# Nanobody design against a DUF2283 protein

A tyrosine on one of the target's strands lay at the heart of the modelled site, with a histidine nearby and acidic residues around it. The target was a DUF2283 domain-containing protein from Nitrososphaerota incertae sedis, and the binder was a nanobody (VHH). All structures and binding effects described here came from computational prediction, not laboratory measurement.

Target sequence: MEEAVRKLRIMGAYAHYDDEADTLYIHIGDREAREAVEIEEGVIIDLDKEGEIAGITITGIKQRIKT

Starting binder: QVKLQESGGGLVQPGGSLRLSCASSVPLLSFALMGWYRQAPGKQRELVAGILRVSSANYADSVKGRFTISRDDAKNTVFLQMNSLTTEDTAVYYCNAKAWNGPRFENYWGQGTQVTVSS

Predicted complex (target, then binder):
Amino acid sequence: MEEAVRKLRIMGAYAHYDDEADTLYIHIGDREAREAVEIEEGVIIDLDKEGEIAGITITGIKQRIKT
Amino acid sequence: QVKLQESGGGLVQPGGSLRLSCASSVPLLSFALMGWYRQAPGKQRELVAGILRVSSANYADSVKGRFTISRDDAKNTVFLQMNSLTTEDTAVYYCNAKAWNGPRFENYWGQGTQVTVSS
């Protein structure tokens, strides 16, 4: 876990899990979301003005892990 | 500086309706998630409704079918339409927004607006 977080920071990506909303958010670099697209139920891709991925949002994490 | 301001709370009879508004000082696309939370006296704060950048919404089981969250990006405002209110809905309602600030995932809160459902 600790090493994976360090690798994400080196790549300029950050991850946060919001337990209250059961949502995982991944943010890439200092890119600003200009557009968002839901590619499947509960999986959202944020795009910057150049069309590069700025973030990923995944809802319903507990259901996906089948706990 | 991000500022959130709630409005629309008040006193209403059971079965009535209210619409809450949350105005943001910054564009709503800045936030990964916005939502409404509520806290009744002596209870823990609970999520009522959330809305994503793509306008997908989620609700607590206790409000499904009665409450609707929506957003108006042109007005930088998120709404909570509350119908069929009961005394169990009495609480302070808080607007919340979540966004990255560099490496930190930040929560921004409004000051809250009181909703009282009473005969």

Numbering runs sequentially along each chain rather than following an antibody scheme. Initially, the binder's CDR3 covered that tyrosine, target Tyr25, and the strand from Tyr14 to Asp18. CDR2 lay around target Ile44 and Asp46, while the framework met target Glu20. Every substitution was made in the binder, and each candidate was compared with the baseline, the best design up to that point.

## 1. Arg53Ile and Val54Ile

With Arg53Ile and Val54Ile in CDR2, the binder was predicted to bind less strongly. Arg53 had formed a salt bridge with target Asp46, and Val54 had rested against target Ala36, Val37 and Ile44. The candidate could not be placed reliably, so its contacts were unknown, though isoleucine cannot form a salt bridge.

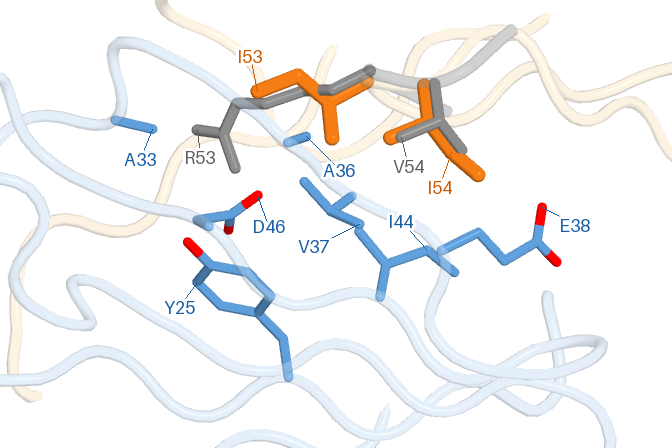
Arg53Ile and Val54Ile overlaid on the earlier pose near target Ala36, Ile44 and Asp46, with old side chains gray, new ones orange and target residues blue. These views use one predicted model apiece and draw its polar contacts as dashes; the text goes by what most predictions agree on, which may be fewer bonds.

## 2. Arg53Ile

With Arg53Ile alone, binding was expected to decrease, and again no dependable pose emerged. Arginine had lain along target Ala33 and Ala36 while pairing with Asp46. This substitution was enough to cause a loss, probably because it left that carboxylate without a positive partner.

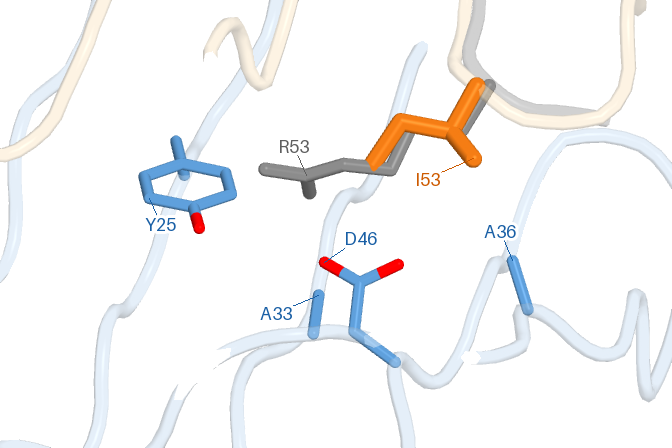
Arg53Ile beside target Ala33, Ala36 and Asp46.

## 3. Lys98Leu

The CDR3 candidate Lys98Leu performed worse than the baseline in the prediction. Lys98 had made a salt bridge with target Asp18, which neutral leucine cannot replace. The new pose was uncertain, but the result suggested that this charge pair mattered too.

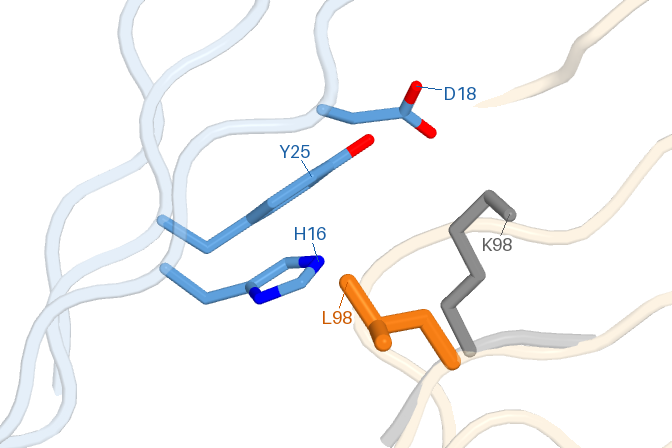
Lys98Leu near target His16, Asp18 and Tyr25.

## 4. Ser56Ile

Ser56Ile, in CDR2, was predicted to keep about the baseline's affinity. Serine's hydrogen bond to target Glu38 gave way to nonpolar contact with Glu38 and Ile44, apparently an even trade. Ser56 was retained.

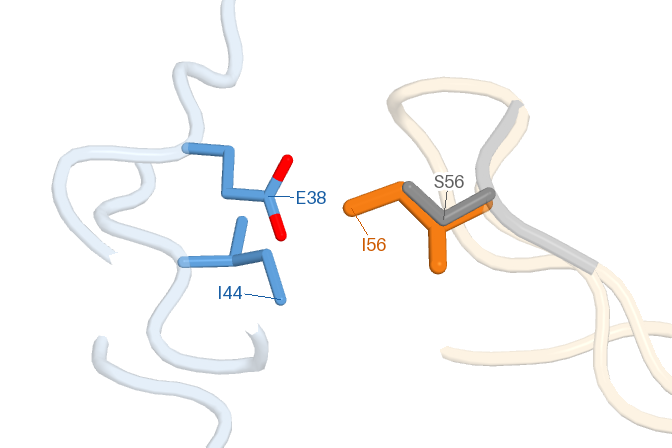
Ser56Ile beside target Glu38 and Ile44.

## 5. Leu29Phe and Leu33Tyr

The predicted affinity of the CDR1 pair Leu29Phe and Leu33Tyr came out far ahead. Leu29 had only grazed target Ala33 and Arg34, whereas Phe29 lay along the stretch from Ala33 to Ala36. Leu33 had just reached target Ala21, whereas Tyr33 settled against both Ala21 and Tyr25.

The larger rings plausibly filled space the leucines had left open, although their separate contributions were unknown. Both were carried into the new baseline.

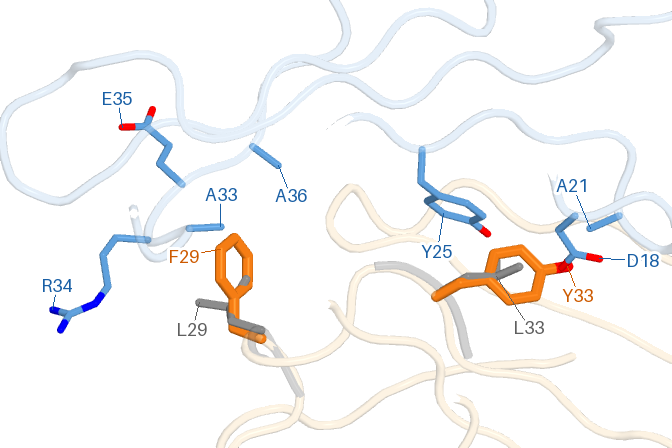
Leu29Phe and Leu33Tyr with target Ala21, Tyr25 and Ala33 through Ala36.

## 6. Phe29Ile

Given Phe29Ile, the binder was expected to bind about as strongly as before. Isoleucine kept only target Arg34 from the ring's contacts. Elsewhere, framework Leu47 gained contact with target Glu20, including a backbone hydrogen bond, which may have compensated. A ring at position 29 seemed dispensable, but Phe29 stayed in the baseline.

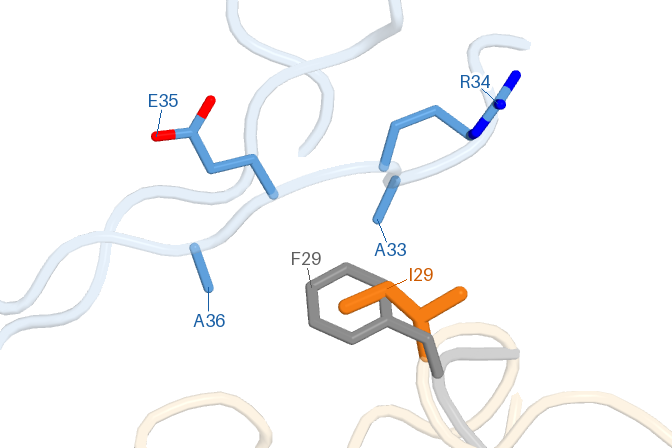
Phe29Ile along target Ala33, Arg34, Glu35 and Ala36.

## 7. Phe29Tyr and Pro103Thr

With Phe29Tyr and Pro103Thr, predicted binding fell sharply. Tyr29 kept most of the phenylalanine's contacts and hydrogen-bonded to the backbone of target Ala36. In CDR3, Thr103 lost proline's contact with target Tyr14, and Trp100 left target Ala15 and His16 while gaining a hydrogen bond to His27. Removing the rigid proline may have unsettled the loop, but neither substitution was tested alone.

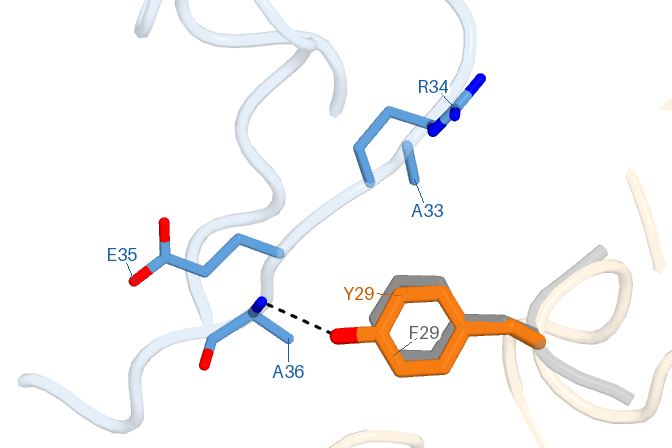
Phe29Tyr along target Ala33 through Ala36.

## 8. Trp100Arg and Phe105Thr

The CDR3 pair Trp100Arg and Phe105Thr performed far worse in the prediction and gave no trustworthy pose. Trp100 had spanned target Tyr14 through His16 and Tyr25 through His27, with Phe105 also covering His16 and Tyr25. A flexible, charged chain and a small polar one probably could not replace two broad rings on this aromatic surface.

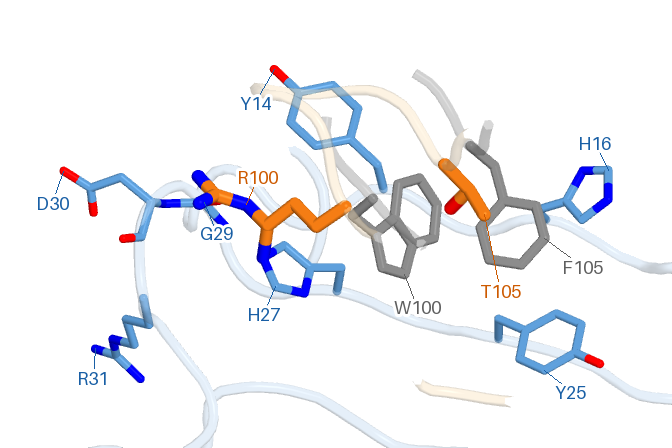
Trp100Arg and Phe105Thr near target Tyr14, His16, Tyr25 and His27.

## 9. Phe29Trp and Arg53Ile

Phe29Trp with Arg53Ile was predicted to lose much of the baseline's affinity, and the binder's placement became uncertain. The substitutions enlarged the ring beside target Ala33 through Ala36 and removed the charge facing Asp46. Arg53Ile had already been unfavorable alone, so the loss said little about tryptophan.

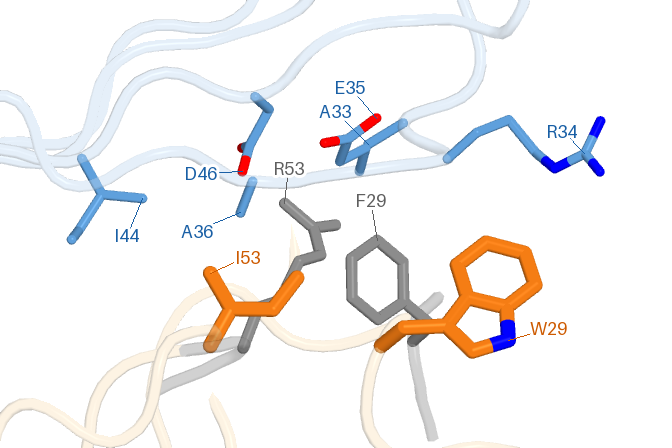
Phe29Trp and Arg53Ile near target Ala33 through Ala36 and Asp46.

## 10. Asn58Ile

The computed affinity of Asn58Ile, in CDR2, came out ahead of the baseline. Asparagine had made no consistent contact, while isoleucine lightly brushed target Ala21, Thr23 and Thr59. Binder Tyr37, Leu52 and Val54 also gained contact with target Glu20, Thr57 and Glu38, respectively.

A nonpolar side chain near these methyl-bearing residues may have helped the whole face seat more closely. Ile58 joined the baseline.

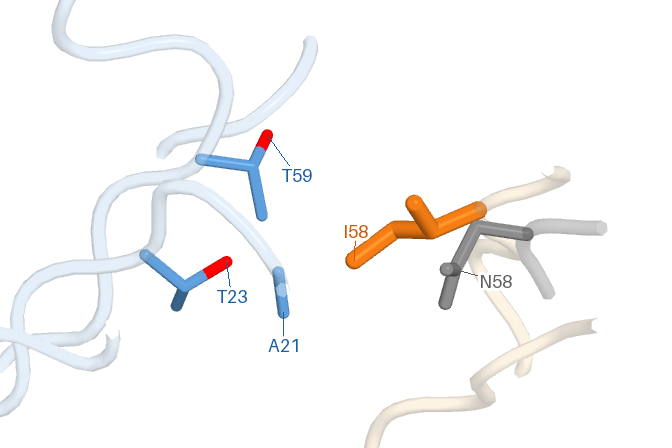
Asn58Ile near target Ala21, Thr23 and Thr59.

## 11. Leu52Asp

With Leu52Asp in CDR2, the binder was predicted to bind far less strongly. Leucine had nestled against target Ile44 and Thr57, but aspartate reached only Ile44, and binder Tyr37 lost target Glu20. Placing a carboxylate against a hydrophobic side chain was probably costly, since it gives up water without gaining a polar partner.

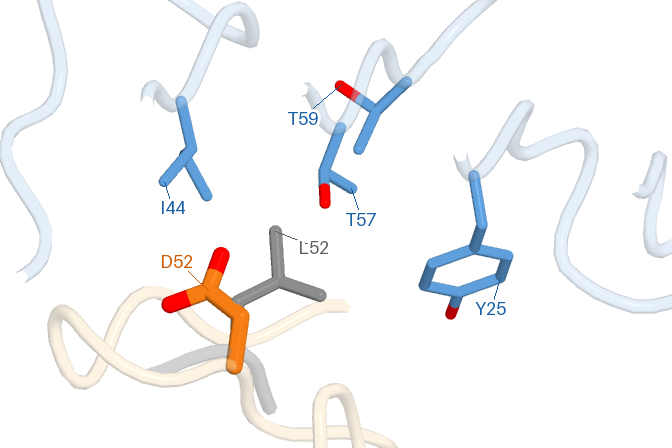
Leu52Asp near target Tyr25, Ile44, Thr57 and Thr59.

## 12. Ser56Gly and Phe105Tyr

With Ser56Gly and Phe105Tyr, binding was expected to drop steeply. Gly56 lost the hydrogen bond to target Glu38, although binder Ser55 supplied one instead. Tyr105 still met target His16 and Tyr25, while binder Val54 and Trp100 lost target Val37 and Ile26, respectively. This candidate alone could not separate the two effects.

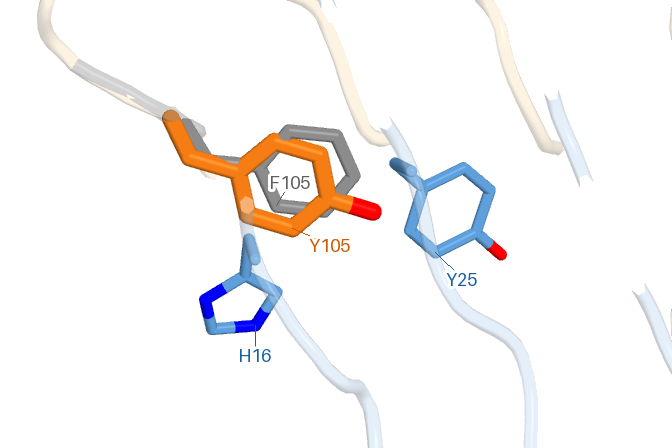
Phe105Tyr beside target His16 and Tyr25.

## 13. Phe105Tyr

Phe105Tyr by itself performed far worse in the prediction, so a large loss did not require Ser56Gly. The ring kept target His16 and Tyr25, but binder Ala32, Val54 and Trp100 lost target Tyr25, Glu38 and Ile26, respectively. The added hydroxyl may have been hard to accommodate, though the local contacts did not explain so large an effect.

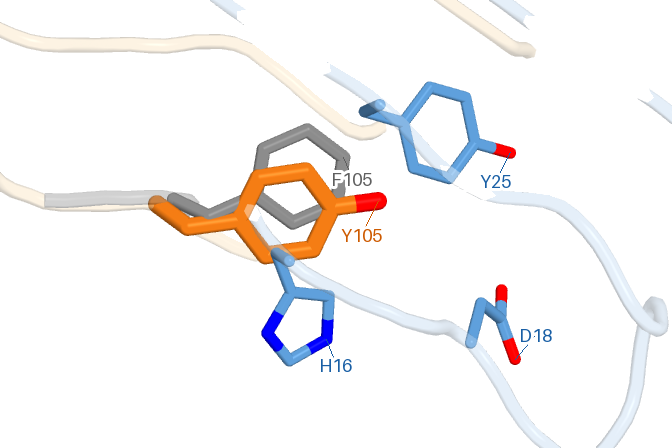
Phe105Tyr near target His16, Asp18 and Tyr25.

## 14. Phe105Leu

Phe105Leu was expected to retain roughly the baseline's affinity. Leucine preserved the contacts with target His16 and Tyr25, and binder Lys98 also reached Tyr25. Position 105 therefore seemed to need nonpolar bulk more than an aromatic ring. Phe105 was kept.

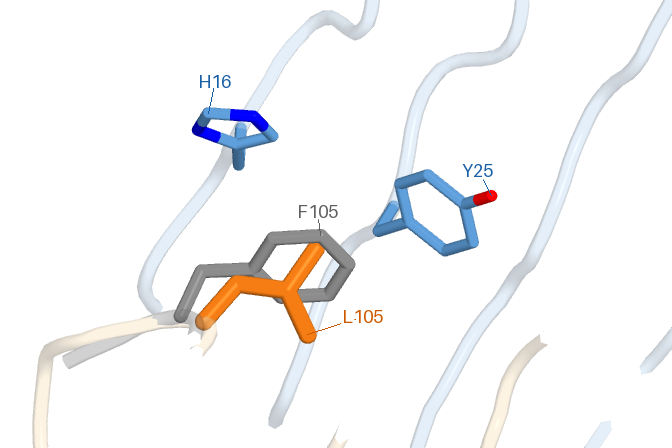
Phe105Leu beside target His16 and Tyr25.

## 15. Gly102Ala and Phe105Arg

The predicted affinity of Gly102Ala with Phe105Arg came out far behind. Gly102 had skimmed target Tyr14 and His27, while alanine skimmed only Tyr14. Arg105 hydrogen-bonded to target His16 but left Tyr25. Binder Tyr33 also lost Tyr25, and Trp100 lost target Tyr14. Uncovering these tyrosines may have outweighed the new bond, with either substitution possibly contributing.

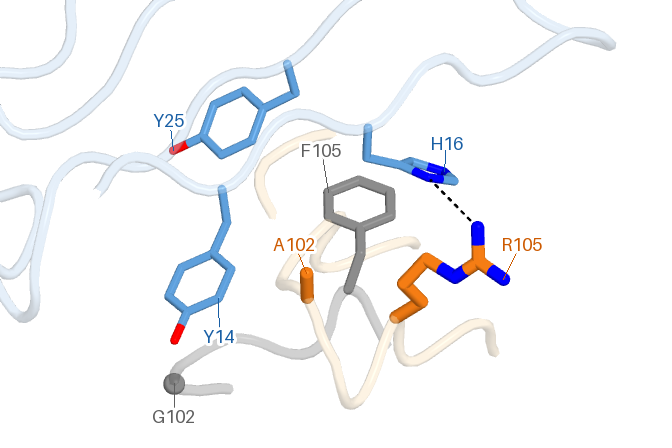
Gly102Ala and Phe105Arg near target Tyr14, His16 and Tyr25.

## 16. Phe29Trp and Pro103Asp

Carrying Phe29Trp and Pro103Asp, the binder was predicted to bind much less strongly. Trp29 stayed along target Arg34 through Ala36 and hydrogen-bonded to the Ala33 backbone. Asp103 lost target Tyr14, and binder Trp100 again left target Ala15 while gaining a hydrogen bond to His27. The resemblance to candidate 7 hinted at a role for proline, but both candidates also enlarged residue 29.

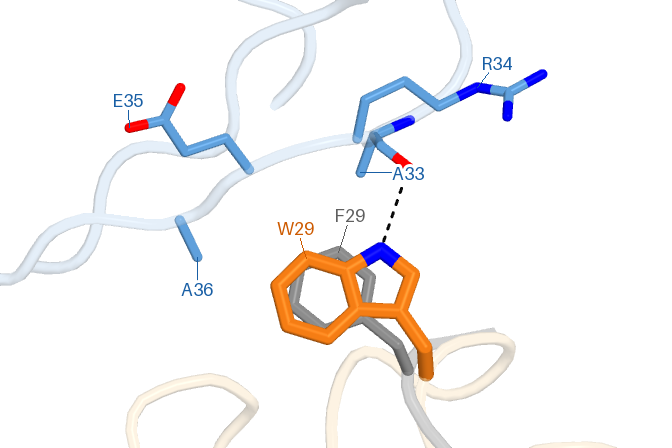
Phe29Trp along target Ala33 through Ala36.

## 17. Val54Ala

With Val54Ala, binding was expected to stay about level. Valine had touched target Ala36, Val37, Glu38 and Ile44, whereas alanine kept only Ile44. The lost contacts apparently contributed little, and the baseline retained Val54.

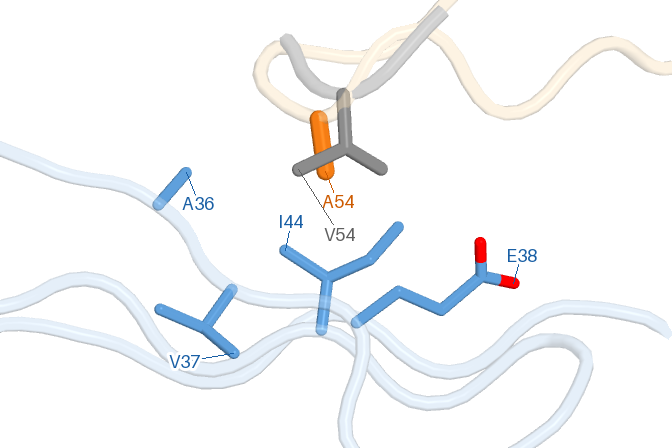
Val54Ala near target Ala36, Val37, Glu38 and Ile44.

## 18. Leu52Thr and Phe105Thr

Leu52Thr with Phe105Thr performed far worse in the prediction. Thr52 kept target Ile44 but lost Thr57, while Thr105 left target Tyr25 and only grazed His16. Binder Ser56 also lost its hydrogen bond to target Glu38. Threonine was probably too short and polar at one or both positions.

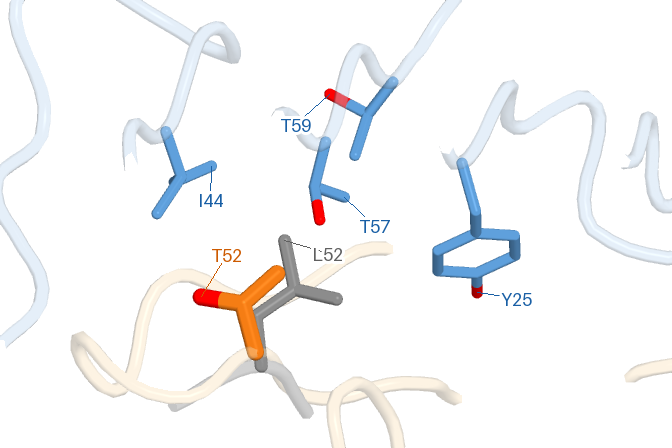
Leu52Thr near target Tyr25, Ile44, Thr57 and Thr59.

## 19. Phe105Gln

Phe105Gln was predicted to lose affinity. Glutamine touched and hydrogen-bonded to target His16 but gave up Tyr25, and binder Trp100 lost target Ile26. As with arginine, a polar bond here seemed a poor exchange for nonpolar contact.

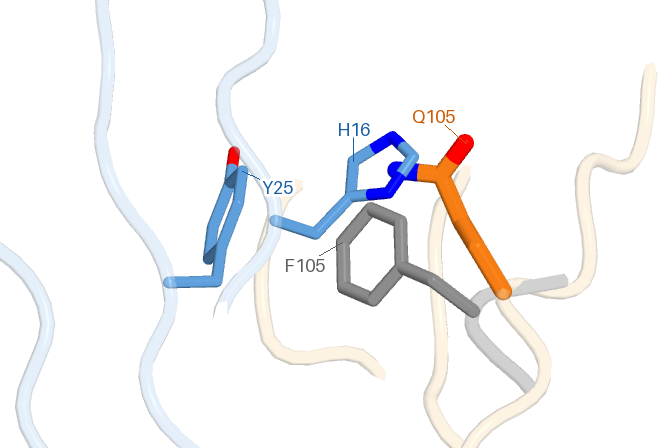
Phe105Gln beside target His16 and Tyr25.

## What the predictions favor

The best design was candidate 10, carrying Leu29Phe, Leu33Tyr and Asn58Ile. Its predicted binding was far better than the starting binder's, with moderate confidence in the modelled interface.

Final binder: QVKLQESGGGLVQPGGSLRLSCASSVPLFSFAYMGWYRQAPGKQRELVAGILRVSSAIYADSVKGRFTISRDDAKNTVFLQMNSLTTEDTAVYYCNAKAWNGPRFENYWGQGTQVTVSS

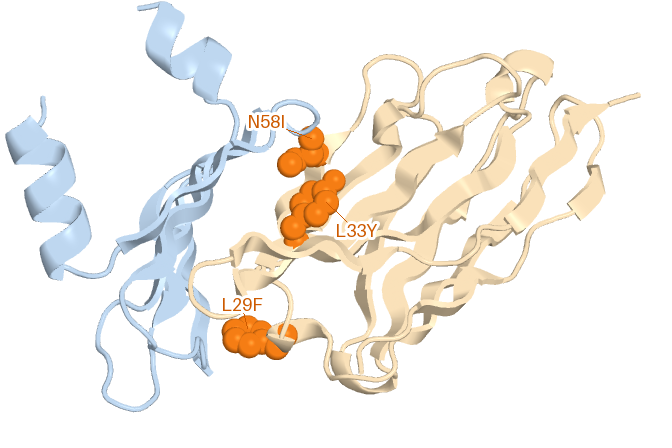
The final complex, with the target pale blue, the binder pale orange and side chains that differ from the start shown as orange spheres.

The predictions favored covering the surface around target His16 and Tyr25 with binder Trp100, Tyr33 and a nonpolar residue at 105, either phenylalanine or leucine. Trp100 and Tyr33 were never tested in isolation. Along target Ala33 through Ala36, binder position 29 accepted phenylalanine or isoleucine. In CDR2, the predictions favored Leu52 against target Ile44 and Thr57, and Ile58 near target Thr23 and Thr59, although its own contacts were faint.

They also favored positive side chains opposite the target's aspartates, with binder Arg53 facing Asp46 and Lys98 facing Asp18. The framework salt bridge from Arg45 to target Glu20 persisted but was never probed. Binder positions 54 and 56 were more forgiving, tolerating alanine and isoleucine, respectively.

The predictions argued against removing the charge at binder position 53 or 98, placing an acid at 52, or using a polar side chain at 105, even tyrosine. More tentatively, they favored keeping Pro103 and not enlarging Phe29, since those changes were only tried in combination.